# Tuning a minibinder against a mycobacterial PE domain

The target is a PE domain-containing protein from Mycolicibacterium, possibly just one domain of it.

Target sequence: MSGDAGVVRHLEVIAERIDALLARERADLEVSAAGDDEISRRVAKSLNRMAEEFSRSVNRGAAEIRGMAQALRPEERCEP

Starting design: PSKREIIKKPMKAFAKEFVKDIEEMIKPMKKLLEEVEEEAAEEDGPPSSSSKKILPAMGKVMRFFEGILDIAYELLEIL

Modelled complex:
């Protein structure tokens, strides 16, 4: 057994953990303004913006990690 | 150099950049949290209901950011 198979498995696990956190965070990210005061509106807007930018970067990162796993995979299944 | 070594070099560079990007996004989030906590402490009357509602939401997002950072460090370690 090669060390590449272990690295591929780790990369796939990492990508799955990222996807799980993104799904959970998406459910939690809908921050509504708690009131009409200026502070709550500014904070909610900033929070949503930061979370959206972060989520886009992380989602792209997960796709890159899955690409790494594919590139390092020893061989696709051979057909007889 | 082997094809595997050629492929792995950009992977490590990506992992380093991923950690750096996450750390840079965490910094302004921490600063915003401090500002909200400072404003909540500045009020002389009962705490604002707005601050009490927004702070838990910020905590959840911060926990998400920190969870991703931990994973990014794991990625860097295996590469």
């Amino acid at each position: 057994m090669s060390g590449d198979a272990g690295v591929v498995r780790h990369l796939e696990v990492i990508a799955e953990r990222i996807d799980a956190l993104l799904a959970r965070e998406r459910a939690d990210l809908e921050v509504s303004a708690a009131g009409d005061d200026e502070i709550s509106r500014r904070v909610a807007k900033s929070l949503n913006r930061m979370a959206e930018e972060f989520s886009r970067s992380v989602n792209r990162g997960a796709a890159e990690i899955r690409g790494m796993a594919q590139a390092l995979r020893p061989e696709e299944r051979c057909e007889p | 150099p082997s094809k595997r070594e050629i492929i792995k070099k950009p992977m490590k560079a990506f992992a380093k950049e991923f950690v750096k990007d996450i750390e840079e996004m965490i910094k302004p989030m921490k600063k915003l949290l401090e500002e909200v906590e400072e404003e909540a402490a500045e009020e002389d009357g009962p705490p604002s209901s707005s601050s009490k509602k927004i702070l838990p939401a910020m905590g959840k997002v911060m926990r998400f950011f920190e969870g991703i950072l931990d994973i990014a460090y794991e990625l860097l370690e295996i590469l």

This 79-residue binder lays two helices against a mostly helical surface. The first runs from target Asp4 and Leu72 past Phe54 to Val43. The second returns from the target's Asp37 loop, past Leu47 and Leu21, to His10. Most contacts are hydrophobic, with a few salt bridges and hydrogen bonds.

All structures and changes in binding here are predictions, not measurements. Each variant is built on the current lead, initially the starting design, and compared with it. Swapped residues always belong to the binder, and the partners they touch to the target.

## 1. Positions 14 and 18

Problem: What do Phe14 to Leu and Phe18 to Ser, both in the first helix, do?

Solution: Predicted binding is far weaker. Leu14 keeps target Gly61 and gains Ile65 but loses Glu64 and Met68, while Ser18 gives up Ile18, Val58 and Gly61. Glycine leaves room on a helix surface, which the broad rings probably fill better.

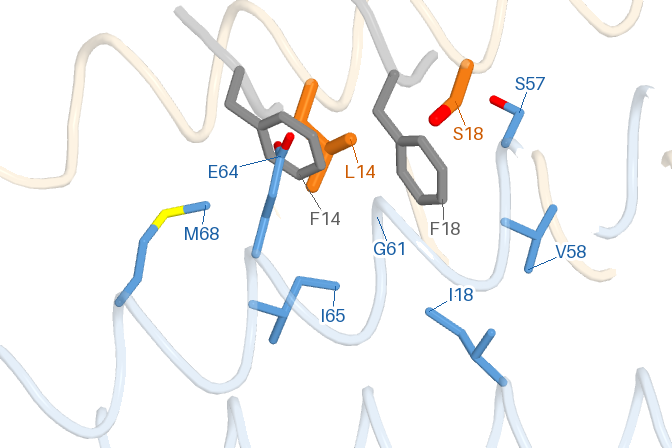
Phe14 to Leu and Phe18 to Ser near target Ile18, Gly61 and Met68, with old side chains gray, new ones orange and target residues blue. Dashes in these pictures mark polar contacts in a single prediction; a bond that most other predictions lack is treated as absent in the text.

## 2. Positions 32 and 61

Problem: How does Leu32 to Val fare with Val61 to Tyr, one swap in each helix?

Solution: The variant ranks lower. Tyr61 adds target Val31, Ala51 and a hydrogen bond to the Leu29 backbone, but shorter Val32 loses Val43 and only grazes Met50. Binder Lys8 also loses target Asp4 and Leu72. These losses may outweigh the gains.

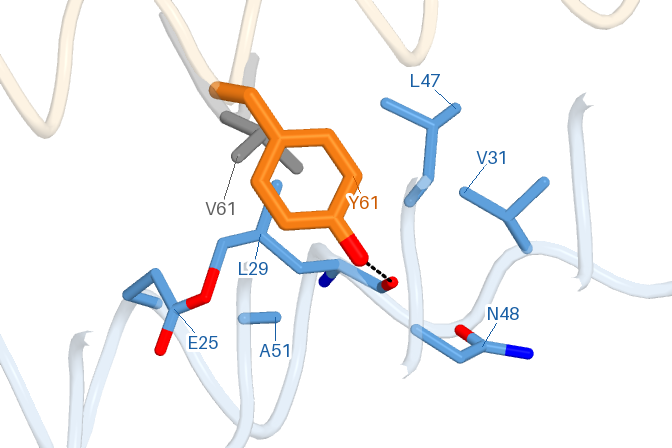
Val61 to Tyr beside target Leu29, Val31, Leu47 and Ala51.

## 3. Positions 4 and 53

Problem: What if two positive charges go, with Arg4 to Ile and Lys53 to Leu?

Solution: Predicted affinity decreases. Ile4 touches target Asp4, Val7 and Leu72, and Leu53 keeps Ala34. Target Asp4, however, loses its salt bridges to both binder Arg4 and Lys8, a plausible cost.

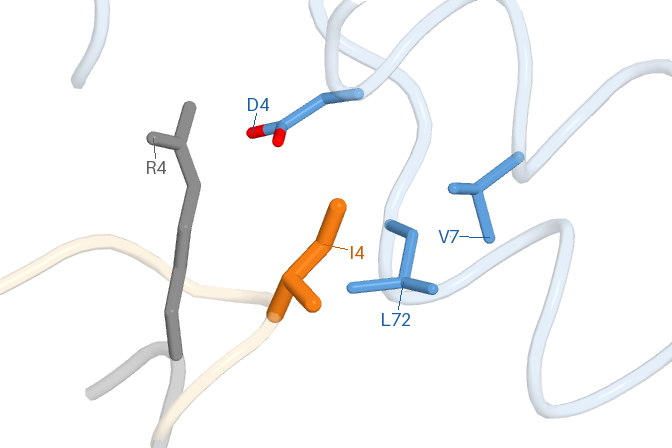
Arg4 to Ile near target Asp4, Val7 and Leu72, with the old binder overlaid on the new pose.

## 4. Positions 18 and 54

Problem: What follows from the polar swaps Phe18 to Gln and Ile54 to Thr?

Solution: The variant is far inferior by the score, and its placement is too uncertain to read contacts from. Phe18 had covered target Ile18, Val58 and Gly61, and Ile54 had covered Val43 and Ala44. Polar groups presumably suit these greasy patches poorly.

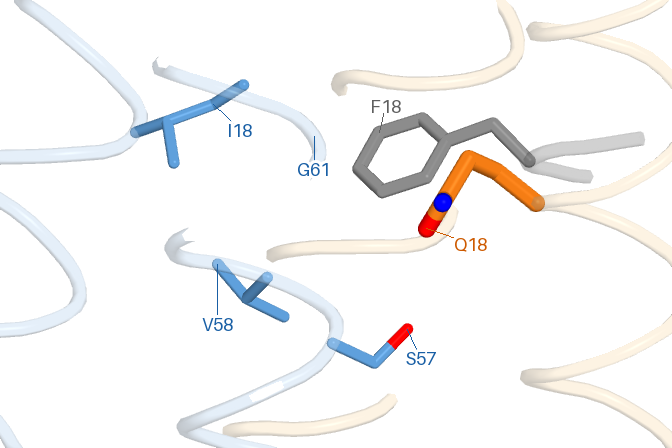
Phe18 to Gln with target Ile18, Val58 and Gly61.

## 5. Positions 4 and 61

Problem: How does the design respond to Arg4 to Ser and Val61 to Lys?

Solution: Predicted binding is improved, and this becomes the current lead. Ser4 replaces the salt bridge to target Asp4 with a hydrogen bond. Lys61 keeps valine's contacts with Leu29 and Leu47, adds Ala51 and forms a salt bridge with Glu25. Lysine's greasy stem and charged tip seem to suit this mixed site, though either swap could be responsible.

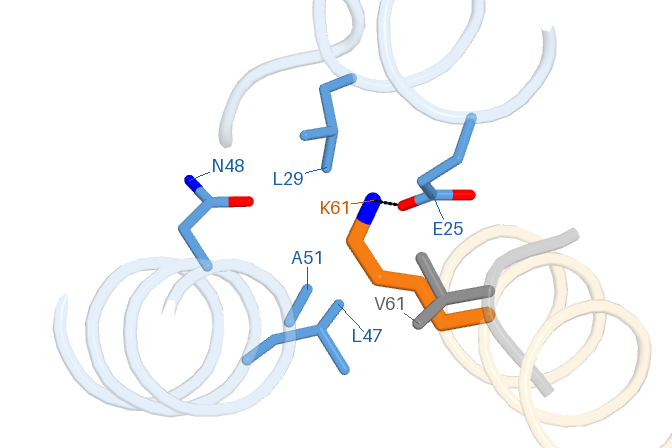
Val61 to Lys among target Glu25, Leu29, Leu47 and Ala51.

## 6. Positions 65 and 72

Problem: What comes of Phe65 to Met and Ala72 to Val in the second helix?

Solution: Predicted binding is essentially unchanged, so the lead stays. Met65 loses target Ala51 but holds Phe54, suggesting that a flexible hydrophobic chain can stand in for the ring. Neither residue at binder position 72 makes lasting contact.

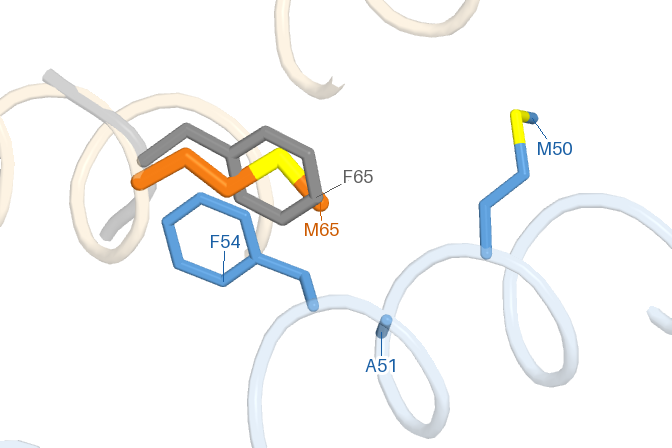
Phe65 to Met beside target Ala51 and Phe54.

## 7. Positions 64 and 74

Problem: Where do Phe64 to Pro and Glu74 to Leu leave the design?

Solution: Predicted binding is reduced. Pro64 keeps only target Glu25, losing Leu21, Leu22 and Phe54, and proline may also strain the helix. Leu74 exchanges a salt bridge with Arg17 for contact with Ile14.

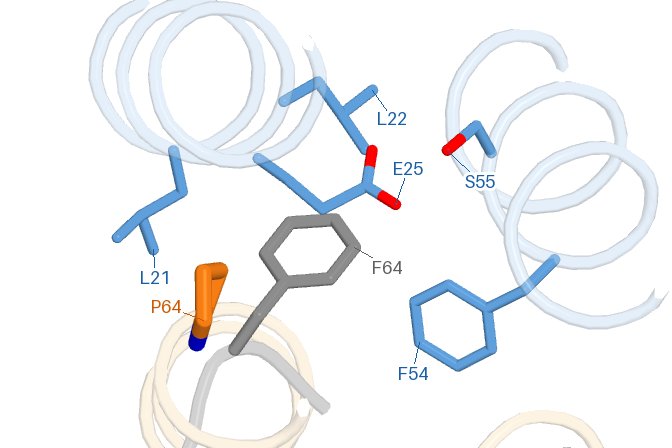
Phe64 to Pro near target Leu21, Leu22, Glu25 and Phe54.

## 8. Positions 22 and 32

Problem: What happens in the first helix with Ile22 to Met and Leu32 to His?

Solution: This pair ranks lower. Met22 adds target Val58 to Phe54, and His32 keeps Met50 while hydrogen-bonding to Ser46. Binder Phe18 loses target Ile18, but the contacts offer no clear explanation.

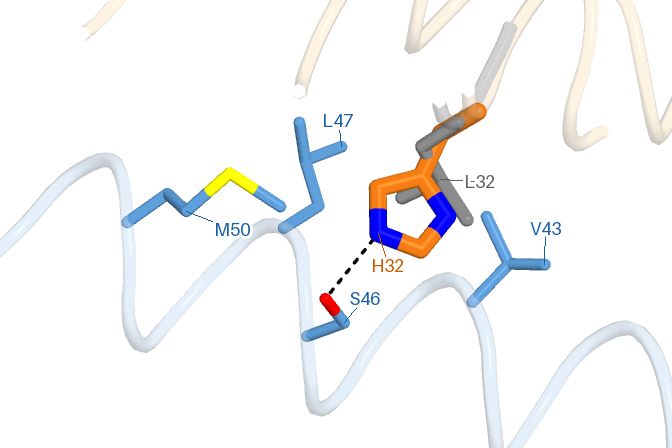
Leu32 to His beside target Ser46 and Met50.

## 9. Positions 32 and 49

Problem: What is the effect of Leu32 to Asn with Ser49 to Lys?

Solution: Predicted binding is weaker. Asn32 scarcely reaches target Met50, which leucine rested against, and binder position 49 has no stable partner before or after. Every replacement of Leu32 has accompanied a decline, suggesting that leucine's shape and greasiness suit this spot.

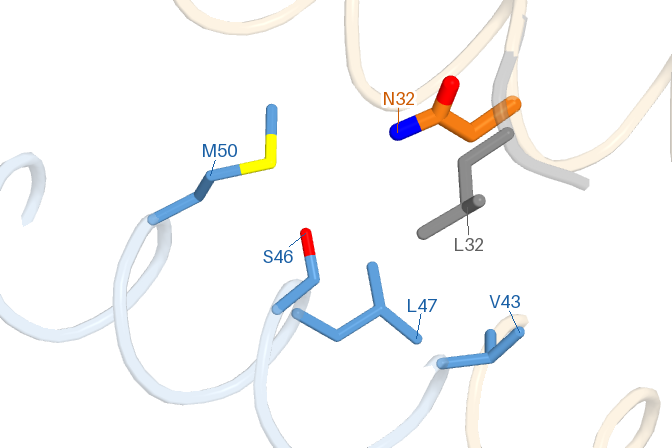
Leu32 to Asn near target Val43 and Met50.

## 10. Positions 74 and 79

Problem: How do Glu74 to Asp and Leu79 to Tyr play out at the binder's C-terminal end?

Solution: Predicted affinity decreases. Asp74 preserves the salt bridge with target Arg17, while Tyr79 loses leucine's faint contacts with Leu11 and Met68. Binder Lys8 also lets go of target Asp4 and Leu72. With some packing gained elsewhere, the cause is uncertain.

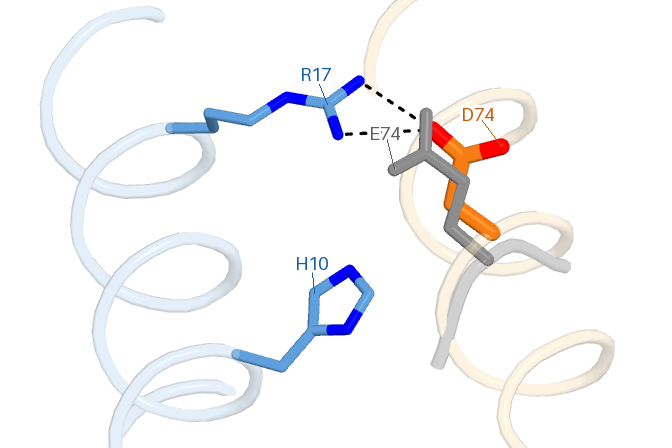
Glu74 to Asp with target His10 and Arg17.

## 11. Positions 29 and 64

Problem: What do Met29 to Ile and Phe64 to Tyr bring?

Solution: The variant ranks about level, and neither swap is kept. Ile29 holds target Met50 but loses Leu47. Tyr64 loses Leu22, keeps Leu21, Glu25 and Phe54, and hydrogen-bonds to Ser55. Retaining a ring appears to preserve most of the fit.

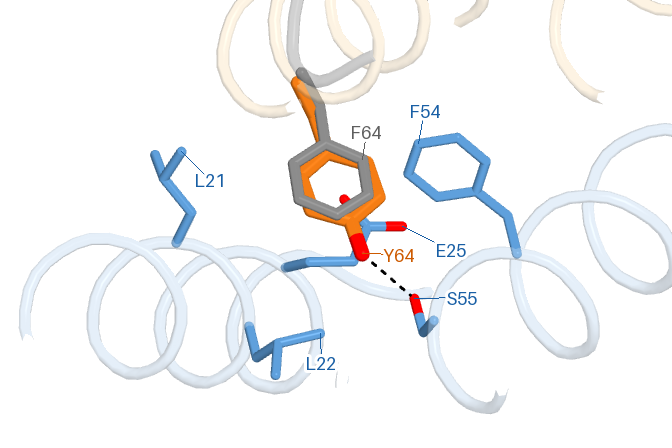
Phe64 to Tyr among target Leu21, Glu25, Phe54 and Ser55.

## 12. Positions 3 and 50

Problem: What changes with Lys3 to Arg and Ser50 to Asp, near the start of each helix?

Solution: Predicted binding is about the same, so the lead stands. Binder position 3 has no lasting partner either way. Asp50 loses serine's hydrogen bond to target Asp37 and sits near the like charges of Asp36 and Asp37, apparently at little cost.

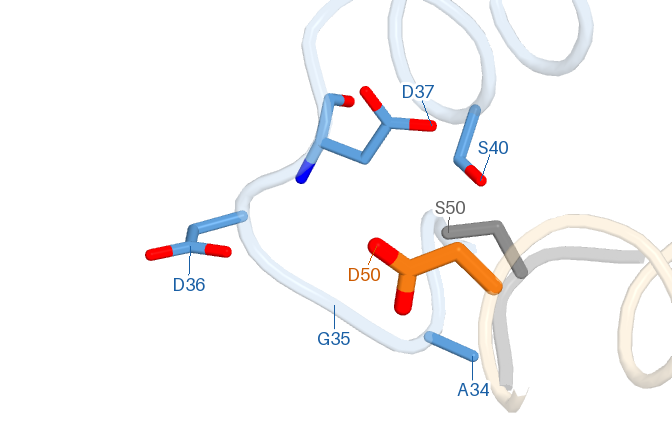
Ser50 to Asp beside target Asp36 and Asp37.

## 13. Positions 29 and 61

Problem: How does Met29 to Val combine with Lys61 to Phe?

Solution: Predicted binding is much weaker. Val29 keeps target Met50 but loses Leu47, and Phe61 gains Val31 but forfeits the Glu25 salt bridge. Since Ile29 also lost Leu47 without an overall drop, position 61 is the likelier cause.

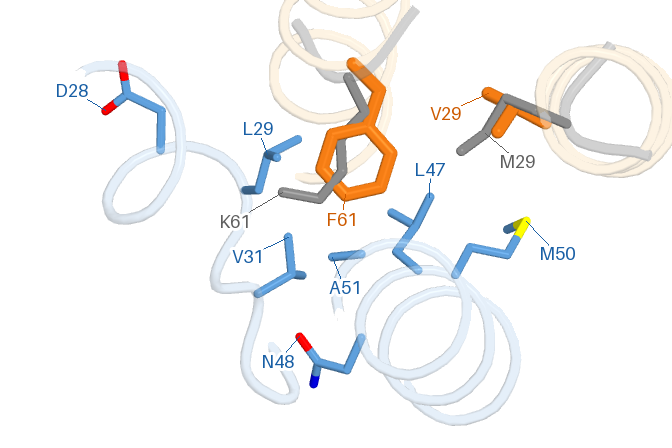
Lys61 to Phe and Met29 to Val around target Leu29, Val31, Leu47 and Met50.

## 14. Positions 7 and 53

Problem: What results from two shorter side chains, Ile7 to Ala and Lys53 to Asn?

Solution: Predicted affinity holds roughly steady, and the lead is retained. Ile7 only brushed target Ala71 and Leu72, and Ala7 still brushes Leu72. Asn53 loses Ala34. These contacts seem to matter little in this lead.

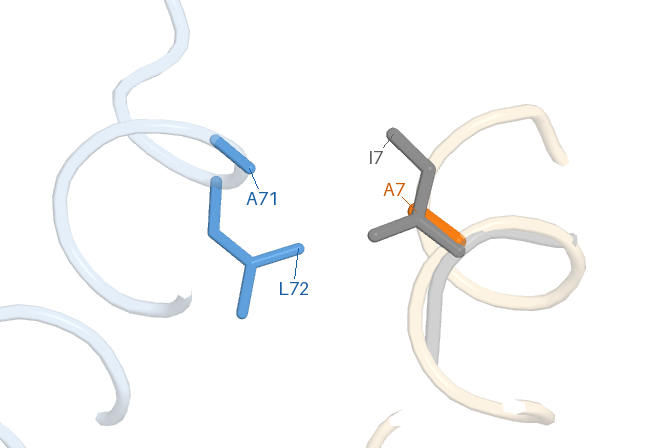
Ile7 to Ala near target Ala71 and Leu72.

## 15. Positions 29 and 58

Problem: What if two methionines become aromatic, with Met29 to Phe and Met58 to Tyr?

Solution: The result is inferior by the score. Phe29 still meets target Leu47 and Met50, and Tyr58 still meets Val43 and Leu47. Unchanged partners leave the drop unexplained, though rigid rings may fit less comfortably around Leu47.

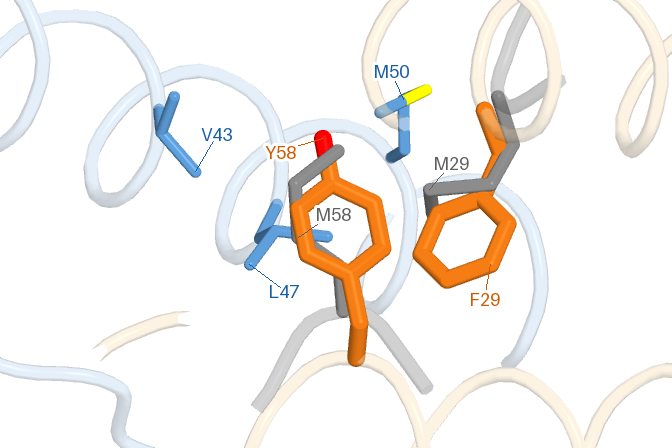
Met29 to Phe and Met58 to Tyr around target Val43, Leu47 and Met50.

## 16. Positions 28 and 54

Problem: How does the interface respond to Pro28 to Phe and Ile54 to Trp?

Solution: Predicted affinity decreases sharply. Phe28 keeps target Met50. Trp54 adds Val31, Ala34 and a hydrogen bond to Ser40 while holding Val43 and Ala44. However, binder Phe18, Met25 and Val36 each lose a contact, so the added bulk may displace the first helix.

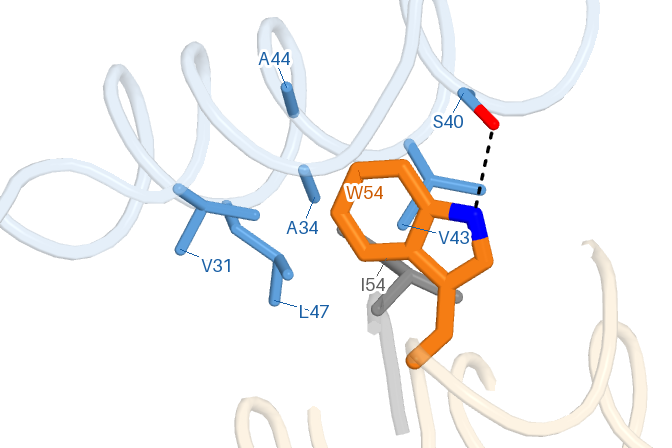
Ile54 to Trp among target Val31, Ala34, Ser40, Val43 and Ala44.

## 17. Positions 25 and 64

Problem: What do the branched replacements Met25 to Ile and Phe64 to Ile do?

Solution: The variant ranks lower. Ile25 keeps target Phe54 and trades Ser57 for Met50 and Glu53. Ile64 gains Arg24 but loses Leu22 and Phe54. Proline here also lost Phe54 while tyrosine kept it, so a ring's reach probably matters.

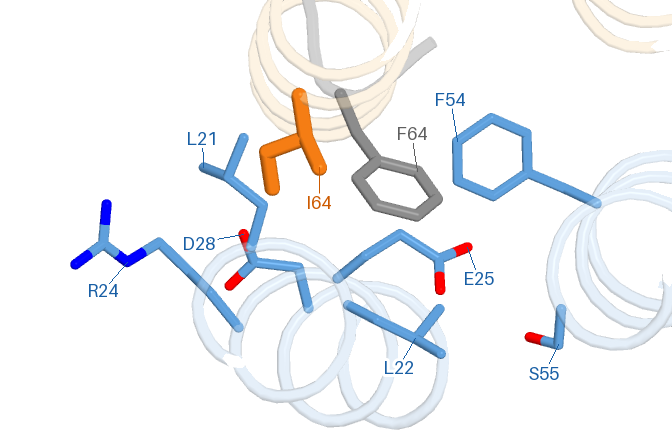
Phe64 to Ile near target Leu21, Leu22, Arg24 and Phe54.

## 18. Positions 50 and 74

Problem: What follows from Ser50 to Leu and Glu74 to Arg, at opposite ends of the second helix?

Solution: Predicted binding is much stronger, making this the current lead. Leu50 exchanges the hydrogen bond to target Asp37 for hydrophobic contact with Ile39. Nearby, binder Ser49 gains target Asp36, and binder Lys53 hydrogen-bonds to the target's Ser32 backbone. Arg74 replaces the salt bridge to Arg17 with a like-charge pairing, so the gain more plausibly comes from Leu50, though neither swap is tested alone.

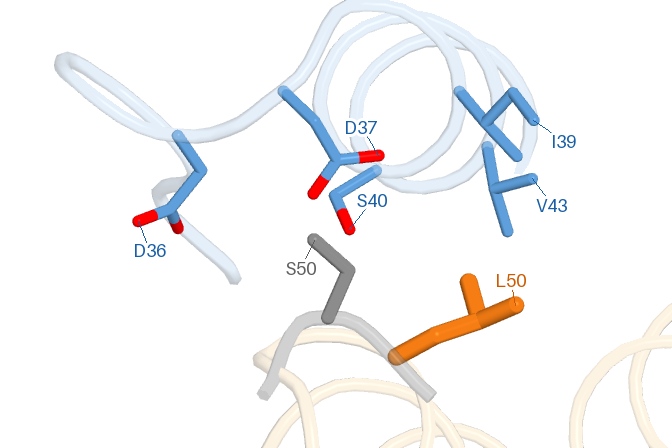
Ser50 to Leu beside target Asp36, Asp37 and Ile39.

## What the target wants

The best design is variant 18, which carries Arg4 to Ser, Ser50 to Leu, Val61 to Lys and Glu74 to Arg. It ranks far above the start, with a confidently modelled interface.

Final design: PSKSEIIKKPMKAFAKEFVKDIEEMIKPMKKLLEEVEEEAAEEDGPPSSLSKKILPAMGKKMRFFEGILDIAYRLLEIL

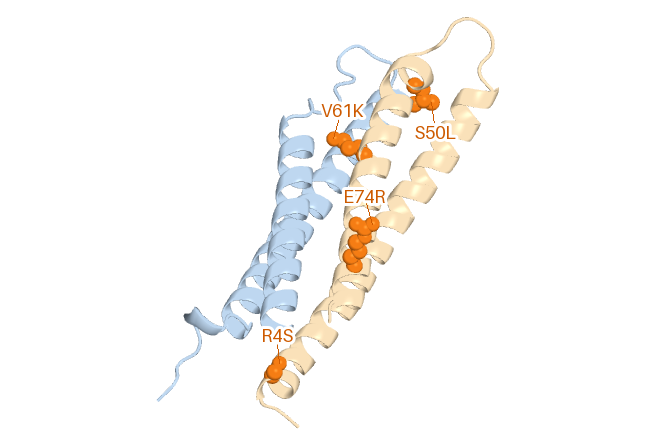
The final complex, with the target pale blue, the binder pale orange and side chains that differ from the start as orange spheres.

Because the swaps come in pairs, single-position lessons are inferences. The predictions favor a hydrophobic core, with binder Phe14 and Phe18 over target Gly61, a ring at binder position 64 reaching target Leu21 and Phe54, and binder Leu32 against target Met50. Binder Met29 and Met58 suit target Leu47, and binder Ile54 suits target Val43.

Around that core, they favor binder Lys61 beside target Glu25, Leu50 against target Ile39, and Ser4 and Lys8 as polar partners for target Asp4. The salt bridge to target Arg17 appears dispensable.

They disfavor polar residues at binder positions 18, 32 and 54, proline or isoleucine at 64, and bulky rings at 54, 58 and 61. Extra contacts from a larger side chain do not reliably improve predicted binding.